Interviewer: The starting design is a nanobody against a four helix bundle protein from Katanobacteria.

The target is: MLSRQDQLVERLTKFALDCANLLKSLSLTEQNKIYGKQLVRSSSSIGANYVEATVASSKKEFANCVNIARREAKESLYWLNLLRKVSNSTDFIDLVDESEQILRILSAMVKTSKLE

The starting nanobody is: QVQLQESGGGLVQAGGSLRLSCAASGRTFSIRIMGWFRQAPGTEREFVAAIIRSLGSTYYADSVKGRFTISIDKAKNTVYLQMNSLKPEDTAVYYCAAVGPRGRLSRNAYWGQGTQVTVSS

Structure prediction before any mutation:
């Protein structure tokens, strides 16, 4: 039985892998290479920063790490929307939705951490 | 469990308009994405339009941009497709799709039974 933290790590990992896999279906235009590279970096950084948060030594450190993850989720949404416009692929609609859900989760965590 | 019922199809002359409706019932609170696909005889089902329920963001196939508008009434759990400037190439069975928590629009978790749209020249 996975903890809530472990479940979120799994979800963020899946999101990053789904983004990378979806990019394999794109034509190798200069735009797709540039936007895709940015998406791979930002989408994988969400989980990386959340993992850092799970081993934070203080509530302040936790909130800072989660806030960085939140910013990477917002950046991932931006790159997904750009790729959607230039690739015309419906597969990005699903990942735009997931990026928004992840962003909402991380935003709530930042807000809750500041109240403590 | 989500059930989808389309309505509003019919016969219309080229240049005319139709408005399709798709009412969702069942566990509708779990629906993340609603959309429309279409299938003409002898072709694969193709994407037409979608709306992400929480964002209100809309997406359209290139072939329908500027002519079709998707909208949602969250209170009625109903998605609409306003189809203007219809062409004979728009003739197809139109299917409503809904995506639940683990589904994807690309694989479509739930489907309606379809409504026929026929555009005569």
């Amino acid at each position: 039985m996975l903890s809530r933290q472990d479940q979120l790590v799994e979800r963020l990992t899946k999101f990053a892998l789904d983004c990378a896999n979806l990019l394999k279906s794109l034509s190798l235009t200069e735009q797709n290479k540039i936007y895709g590279k940015q998406l791979v970096r930002s989408s994988s950084s969400i989980g990386a920063n959340y993992v850092e948060a799970t081993v934070a030594s203080s509530k302040k450190e936790f909130a800072n790490c989660v806030n960085i993850a939140r910013r990477e989720a917002k950046e991932s949404l931006y790159w997904l929307n750009l790729l959607r416009k230039v690739s015309n692929s419906t597969d990005f609609i699903d990942l735009v939705d997931e990026s928004e859900q992840i962003l909402r989760i991380l935003s709530a965590m930042v807000k809750t951490s500041k109240l403590e | 469990q989500v059930q989808l019922q389309e309505s509003g199809g019919g016969l219309v002359q080229a240049g005319g308009s139709l408005r399709l409706s798709c009412a969702a019932s069942g566990r509708t609170f779990s629906i993340r994405i609603m959309g429309w696909f279409r299938q003409a005889p002898g072709t694969e089902r193709e994407f037409v339009a979608a709306i992400i329920r929480s964002l209100g963001s809309t997406y359209y196939a290139d072939s329908v941009k500027g002519r079709f508008t998707i909208s949602i009434d969250k209170a009625k759990n109903t998605v609409y497709l306003q189809m203007n400037s219809l062409k004979p190439e728009d003739t197809a069975v139109y299917y409503c799709a809904a995506v639940g928590p683990r589904g994807r629009l690309s694989r479509n978790a739930y489907w309606g039974q379809g409504t026929q749209v026929t555009v005569s020249s």

How does it sit?

Designer: It lies mainly along a target helix with exposed hydrophobic and acidic side chains. In the binder's CDR2 loop, Ile52 covers target Ile93, Val96 and Asp97, Leu55 meets target Glu100, and Tyr59 rests on target Arg84 and Ile93. In CDR1, Arg32 and Ile33 touch target Asp97, the arginine forming a salt bridge. In CDR3, Leu105 and Ser106 hydrogen-bond to target Asp94, and Arg104 pairs with target Asp18.

Numbering is sequential along each chain, without an antibody scheme. Every structure and outcome here comes from computational prediction, with nothing measured in a lab.

Interviewer: What does Tyr59Pro do to the binder?

Designer: It is predicted to weaken binding. Tyrosine's ring lies against target Arg84 and Ile93, and with proline the binder has no reliable placement. Losing that broad surface may be the cause, and proline could also disturb the backbone.

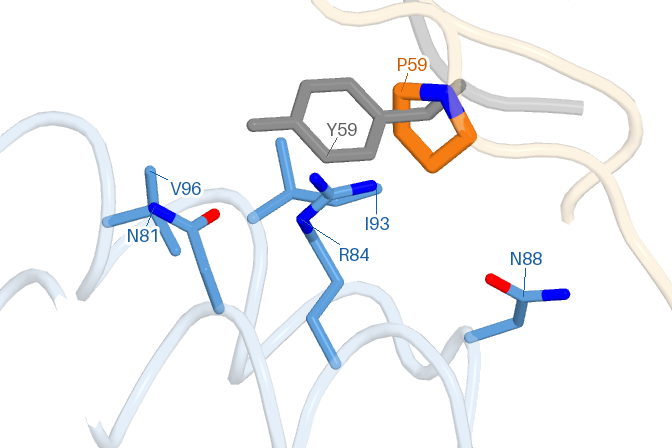
Tyr59Pro near target Arg84, Ile93 and Val96, with the old side chain gray, the new one orange and target residues blue. Throughout, dashed lines are the polar contacts of just the one model drawn; only those that persist from model to model count as bonds in the text.

Interviewer: And Leu55Tyr, in the same loop?

Designer: Predicted affinity is lower than for the starting design. Leucine leans on target Glu100, while the tyrosine variant's position is uncertain. A rigid ring may fit that spot less well.

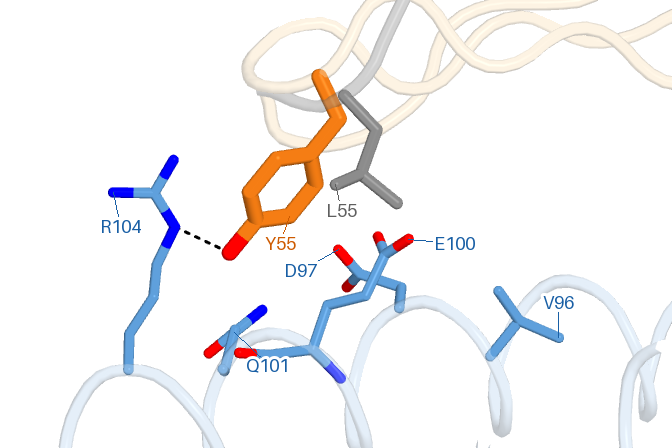
Leu55Tyr with target Asp97, Glu100 and Arg104.

Interviewer: What about a smaller side chain, with Ile52Ala?

Designer: That variant is a poorer predicted binder. Isoleucine spans target Ile93, Val96 and Asp97, which a methyl group probably cannot do, though no dependable complex emerges to confirm it.

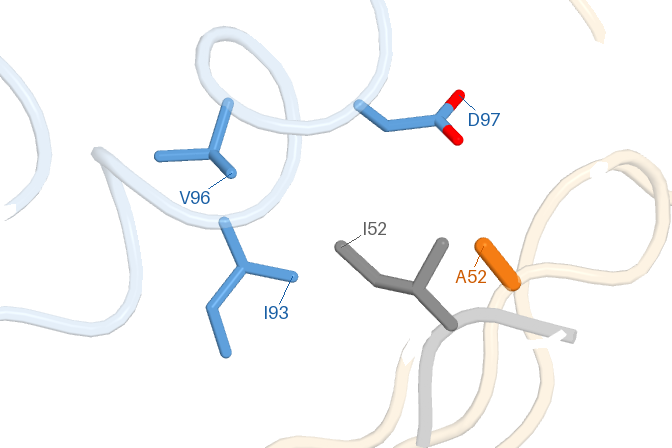
Ile52Ala facing target Ile93, Val96 and Asp97.

Interviewer: And the longer, polar option, Ile52Gln?

Designer: The modelled interaction gets weaker here too, and the docking is unresolved. Glutamine would bring an amide to the hydrocarbon surface of target Ile93 and Val96, where it may shed water without gaining a hydrogen bond.

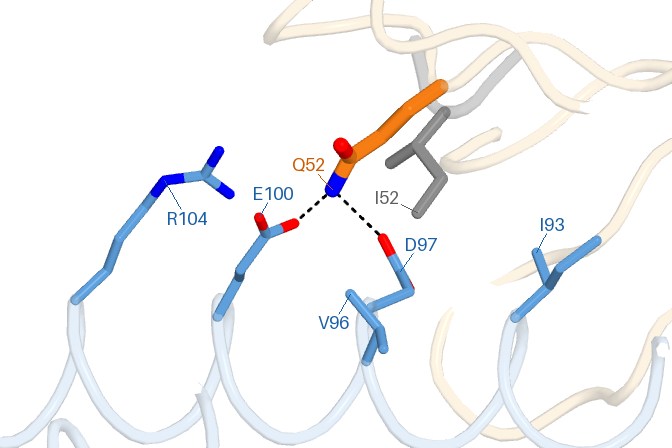
Ile52Gln near target Ile93, Val96, Asp97 and Glu100.

Interviewer: How does Leu55Phe fare?

Designer: The predicted effect is negative, so the starting design remains the running best. No trustworthy arrangement shows what replaces leucine's contact with target Glu100. Since phenylalanine and tyrosine both lose, tyrosine's hydroxyl is unlikely to be the whole problem.

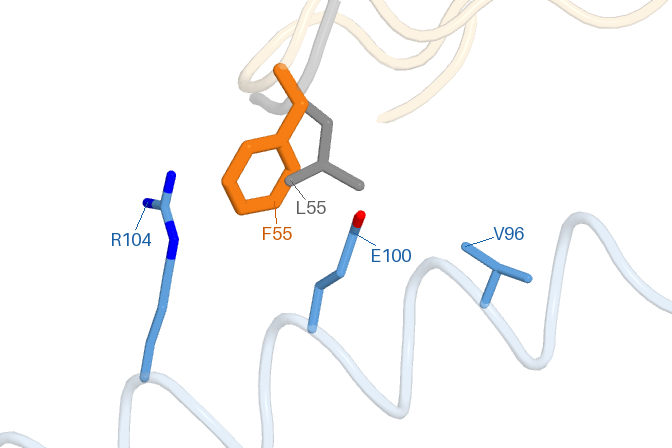
Leu55Phe beside target Val96, Glu100 and Arg104.

Interviewer: What happens next door, with Ser54Arg?

Designer: Predicted affinity is higher, and this becomes the running best. Serine only grazes target Arg104. Arginine lies against that residue and reaches target Glu100 for a salt bridge, which apparently outweighs having like charges close together. Binder Ser106 also gains a hydrogen bond to target Asp91.

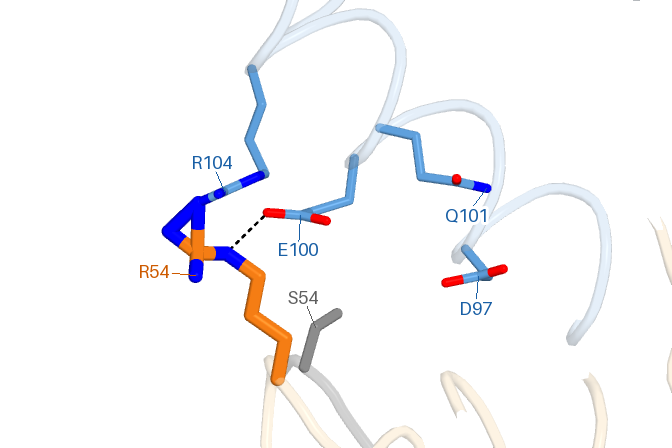
Ser54Arg with target Asp97, Glu100, Gln101 and Arg104.

Interviewer: With Ser54Arg carried forward, what does Tyr59Trp do?

Designer: The modelled interaction gets much weaker. The binder no longer settles convincingly on the target, so there are no new contacts to explain the drop. The larger ring may be hard to accommodate near target Arg84 and Ile93 in this design.

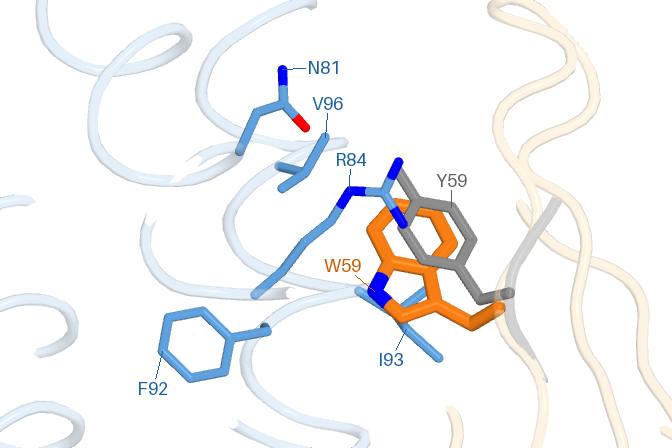
Tyr59Trp among target Asn81, Arg84, Phe92, Ile93 and Val96.

Interviewer: And Ser57Trp, also in CDR2?

Designer: This is a far better predicted binder, and the new running best. Serine has no lasting contact, whereas tryptophan reaches target Leu77, Asn81 and Val96, plausibly burying surface between neighboring helices.

The rest of the interface adjusts. Binder Tyr59 trades target Arg84 for Phe92, and the backbone of binder Tyr60 hydrogen-bonds to target Asn88. Binder Arg104 loses its salt bridge to target Asp18, and binder Ser106 its bond to target Asp91.

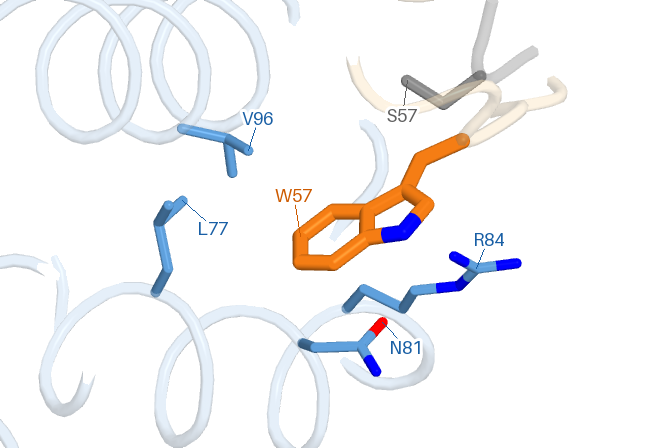
Ser57Trp with target Leu77, Asn81, Arg84 and Val96.

Interviewer: What if that new residue changes again, with Trp57Phe?

Designer: Predicted affinity is lower, so tryptophan stays. Phenylalanine keeps target Asn81 and Val96, and both it and binder Tyr59 touch target Arg84, but it misses target Leu77. That suggests the larger ring's reach matters.

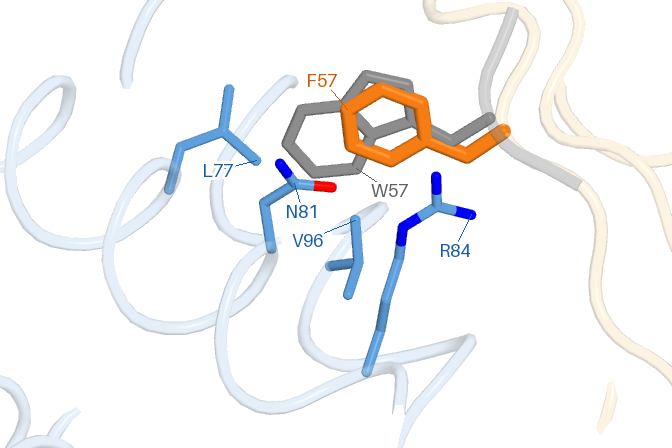
Trp57Phe beside target Leu77, Asn81, Arg84 and Val96.

Interviewer: Over in CDR1, what comes of Arg32Glu?

Designer: It is predicted to weaken binding greatly. Arginine's salt bridge to target Asp97 gives way to a negative charge near target Asp97 and Glu100. Glutamate does pair with target Arg104, but that seems too little to offset the repulsion. Binder Ser106 also loses its hydrogen bonds to target Asp94.

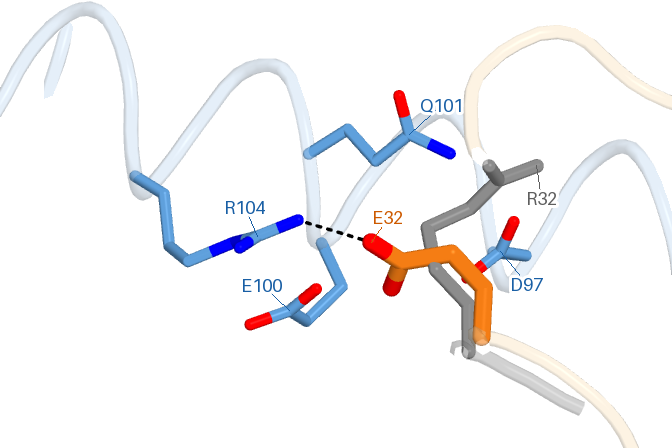
Arg32Glu near target Asp97, Glu100, Gln101 and Arg104.

Interviewer: And Ala50Asp, at the start of CDR2?

Designer: The predicted effect is strongly negative. Alanine just brushes target Ile93, and the aspartate variant cannot be placed with any certainty. Burying a charge beside that hydrophobic residue is a likely cost.

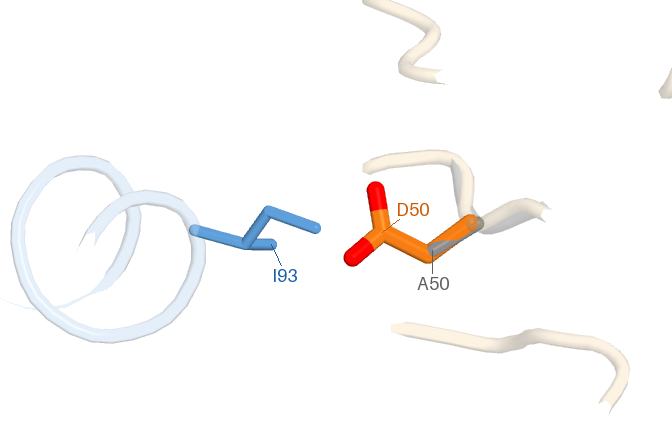
Ala50Asp, laid onto the earlier design's pose, beside target Ile93.

Interviewer: What does Pro101Leu do in CDR3?

Designer: Predicted affinity is essentially unchanged, and the running best keeps proline. Proline only skims target Gln101 and leucine finds no consistent partner, so this side chain seems to contribute little to the interface.

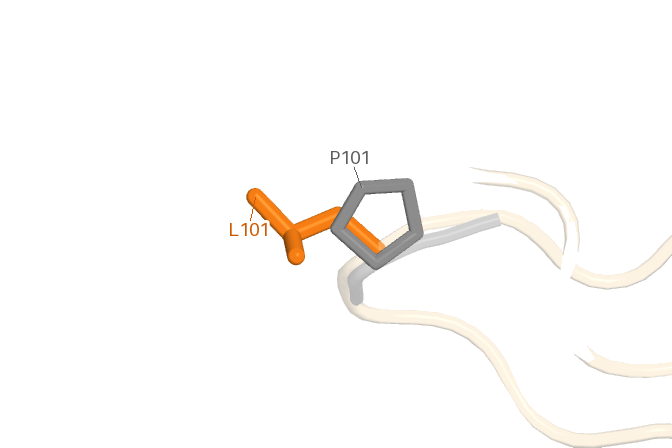
Pro101Leu, with no target residue close enough to be drawn.

Interviewer: How about Leu55Asn?

Designer: That variant is a much poorer predicted binder. Asparagine still touches target Glu100 and even hydrogen-bonds to it, while binder Tyr59 regains target Arg84. The contacts alone don't explain the loss. Perhaps leucine's nonpolar surface is worth more than a bond that competes with water.

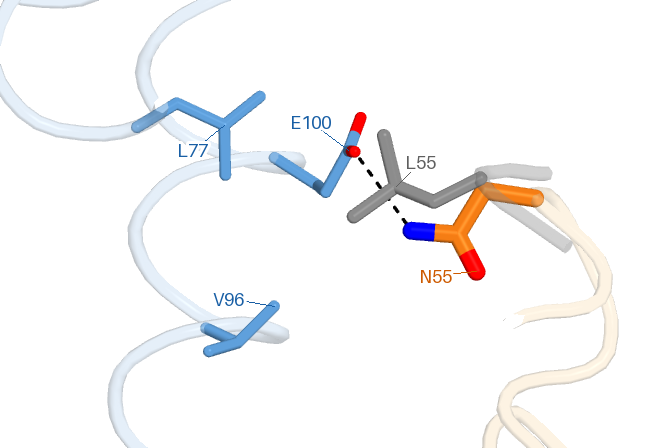
Leu55Asn with target Leu77, Val96 and Glu100.

Interviewer: What does Tyr59Trp do on the running best, which carries Ser54Arg + Ser57Trp?

Designer: Here it is predicted to strengthen binding, and it is carried forward. Tyrosine touches target Phe92 and Ile93. Tryptophan keeps those, adds target Arg84, Asn88 and Val96, and hydrogen-bonds to the target backbone at Arg84 and Ser87. Binder Phe47 loses contact with target Thr90.

Only Ser57Trp separates this from the earlier Tyr59Trp variant, so the same mutation has opposite effects depending on a neighbor. Binder Trp57 may seat the loop in a way that leaves room for another large ring.

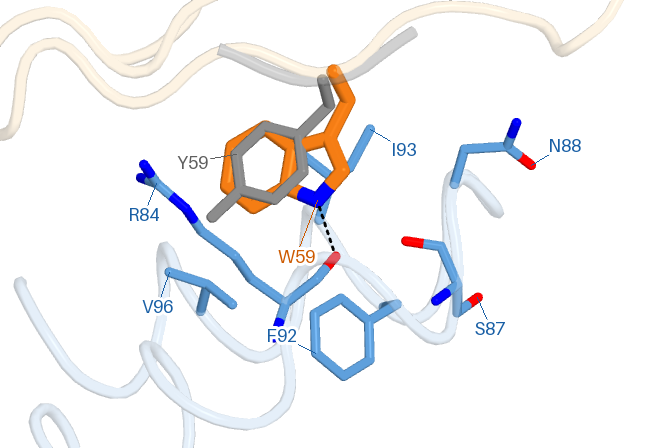
Tyr59Trp among target Arg84, Ser87, Asn88, Phe92, Ile93 and Val96.

Interviewer: Back in CDR1, what about Ile33Phe?

Designer: Predicted affinity is far lower. Phenylalanine retains the contact with target Asp97 and extends to target Ile93, but binder Ile52 loses its own contact with that isoleucine. The ring may be crowding out a well-placed neighbor.

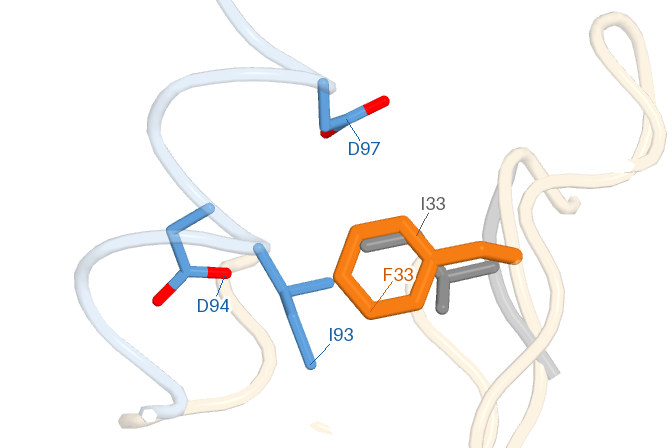
Ile33Phe near target Ile93, Asp94 and Asp97.

Interviewer: And the same swap in CDR2, Ile52Phe?

Designer: The modelled interaction becomes far weaker. Phenylalanine meets the same target residues, Ile93, Val96 and Asp97, and binder Phe47 regains target Thr90, so the contacts offer no clear cause. With alanine and glutamine also losing here, I infer that isoleucine's size and branched shape both matter.

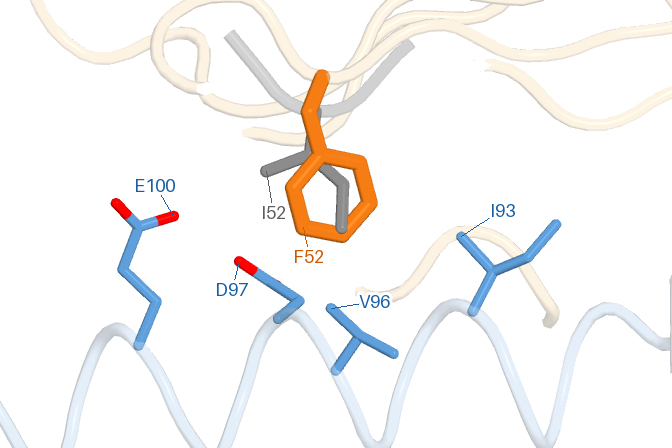
Ile52Phe facing target Ile93, Val96, Asp97 and Glu100.

Interviewer: What is the effect of Trp59Asp?

Designer: It is predicted to weaken binding sharply, and no well-defined complex remains. Aspartate is probably too small and polar to replace tryptophan over target Phe92, Ile93 and Val96, and its charged side chain cannot donate a hydrogen bond to the target backbone.

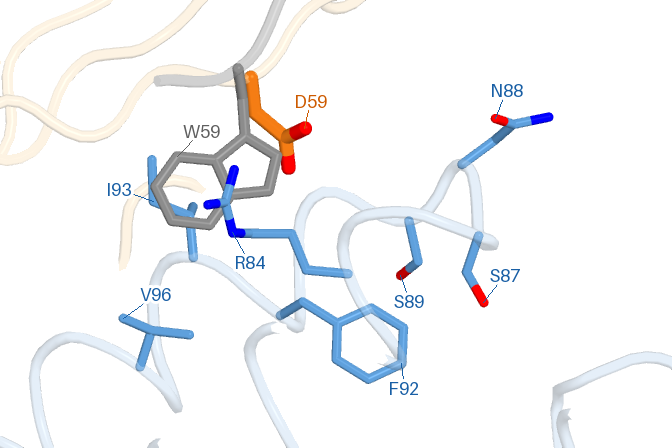
Trp59Asp with target Arg84, Ser87, Asn88, Phe92, Ile93 and Val96.

Interviewer: How does Arg32Tyr compare with the running best?

Designer: It is a far poorer predicted binder. Tyrosine lies against target Asp97 and Gln101 as arginine does, but makes no salt bridge. Binder Ile33 picks up target Ile93, while binder Ser106 loses its hydrogen bonds to target Asp94. Together with the glutamate result, this suggests the position needs its positive charge.

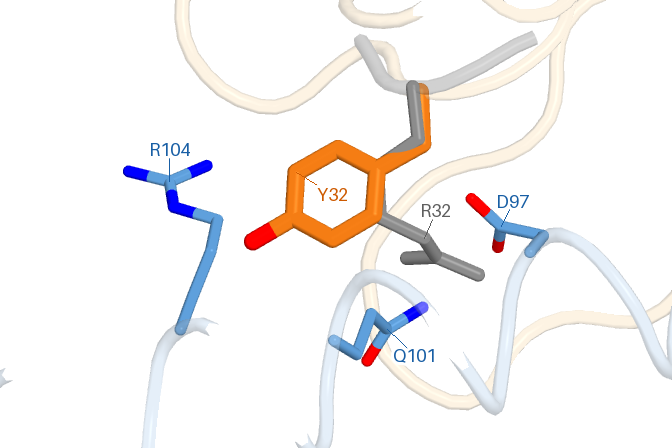
Arg32Tyr beside target Asp97, Gln101 and Arg104.

Interviewer: And Leu55Phe, now that the surrounding loop is different?

Designer: The predicted effect is negative and large. In this design leucine touches target Leu77 as well as Glu100, and phenylalanine keeps only the glutamate. Binder Ile52 comes away from target Ile93 and Asp97, and binder Arg54 no longer rests on target Arg104, although binder Phe47 regains target Thr90. The ring appears to unsettle its neighbors.

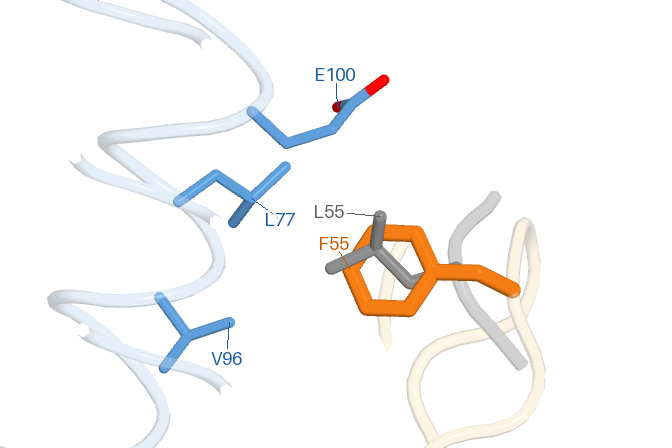
Leu55Phe near target Leu77, Val96 and Glu100.

Interviewer: Which design comes out best overall?

Designer: The one carrying Ser54Arg + Ser57Trp + Tyr59Trp, all in CDR2. Its predicted affinity is far higher than the starting design's, and its interface is modelled with confidence.

Its sequence is: QVQLQESGGGLVQAGGSLRLSCAASGRTFSIRIMGWFRQAPGTEREFVAAIIRRLGWTWYADSVKGRFTISIDKAKNTVYLQMNSLKPEDTAVYYCAAVGPRGRLSRNAYWGQGTQVTVSS

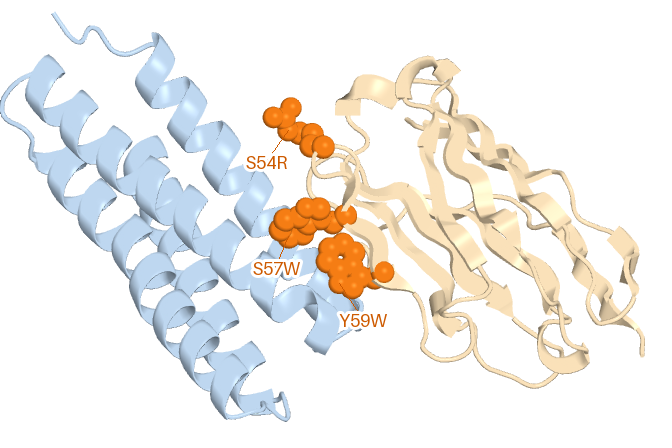
The whole final complex, with the target pale blue, the binder pale orange and the side chains that differ from the start as orange spheres.

Interviewer: So what does this target want from a binder?

Designer: The predictions favor close hydrophobic cover over target Leu77, Phe92, Ile93 and Val96, with positive charge facing the nearby acids. On the binder, that means tryptophan at 57, tryptophan at 59 provided Trp57 is present, and branched aliphatic side chains at 33, 52 and 55. Binder Arg32 and Arg54 pair with target Asp97 and Glu100 respectively. Binder Leu105 and Ser106 hydrogen-bond to target Asp94, though no variant tests them directly.

The predictions disfavor acids at binder positions 32, 50 and 59, and aromatic rings at 32, 33, 52 and 55. They also argue against a small or polar residue at 52, asparagine at 55, a smaller ring at 57 and proline at 59. Extra bulk is favored where it reaches uncovered target surface, and disfavored where a branched side chain already fits.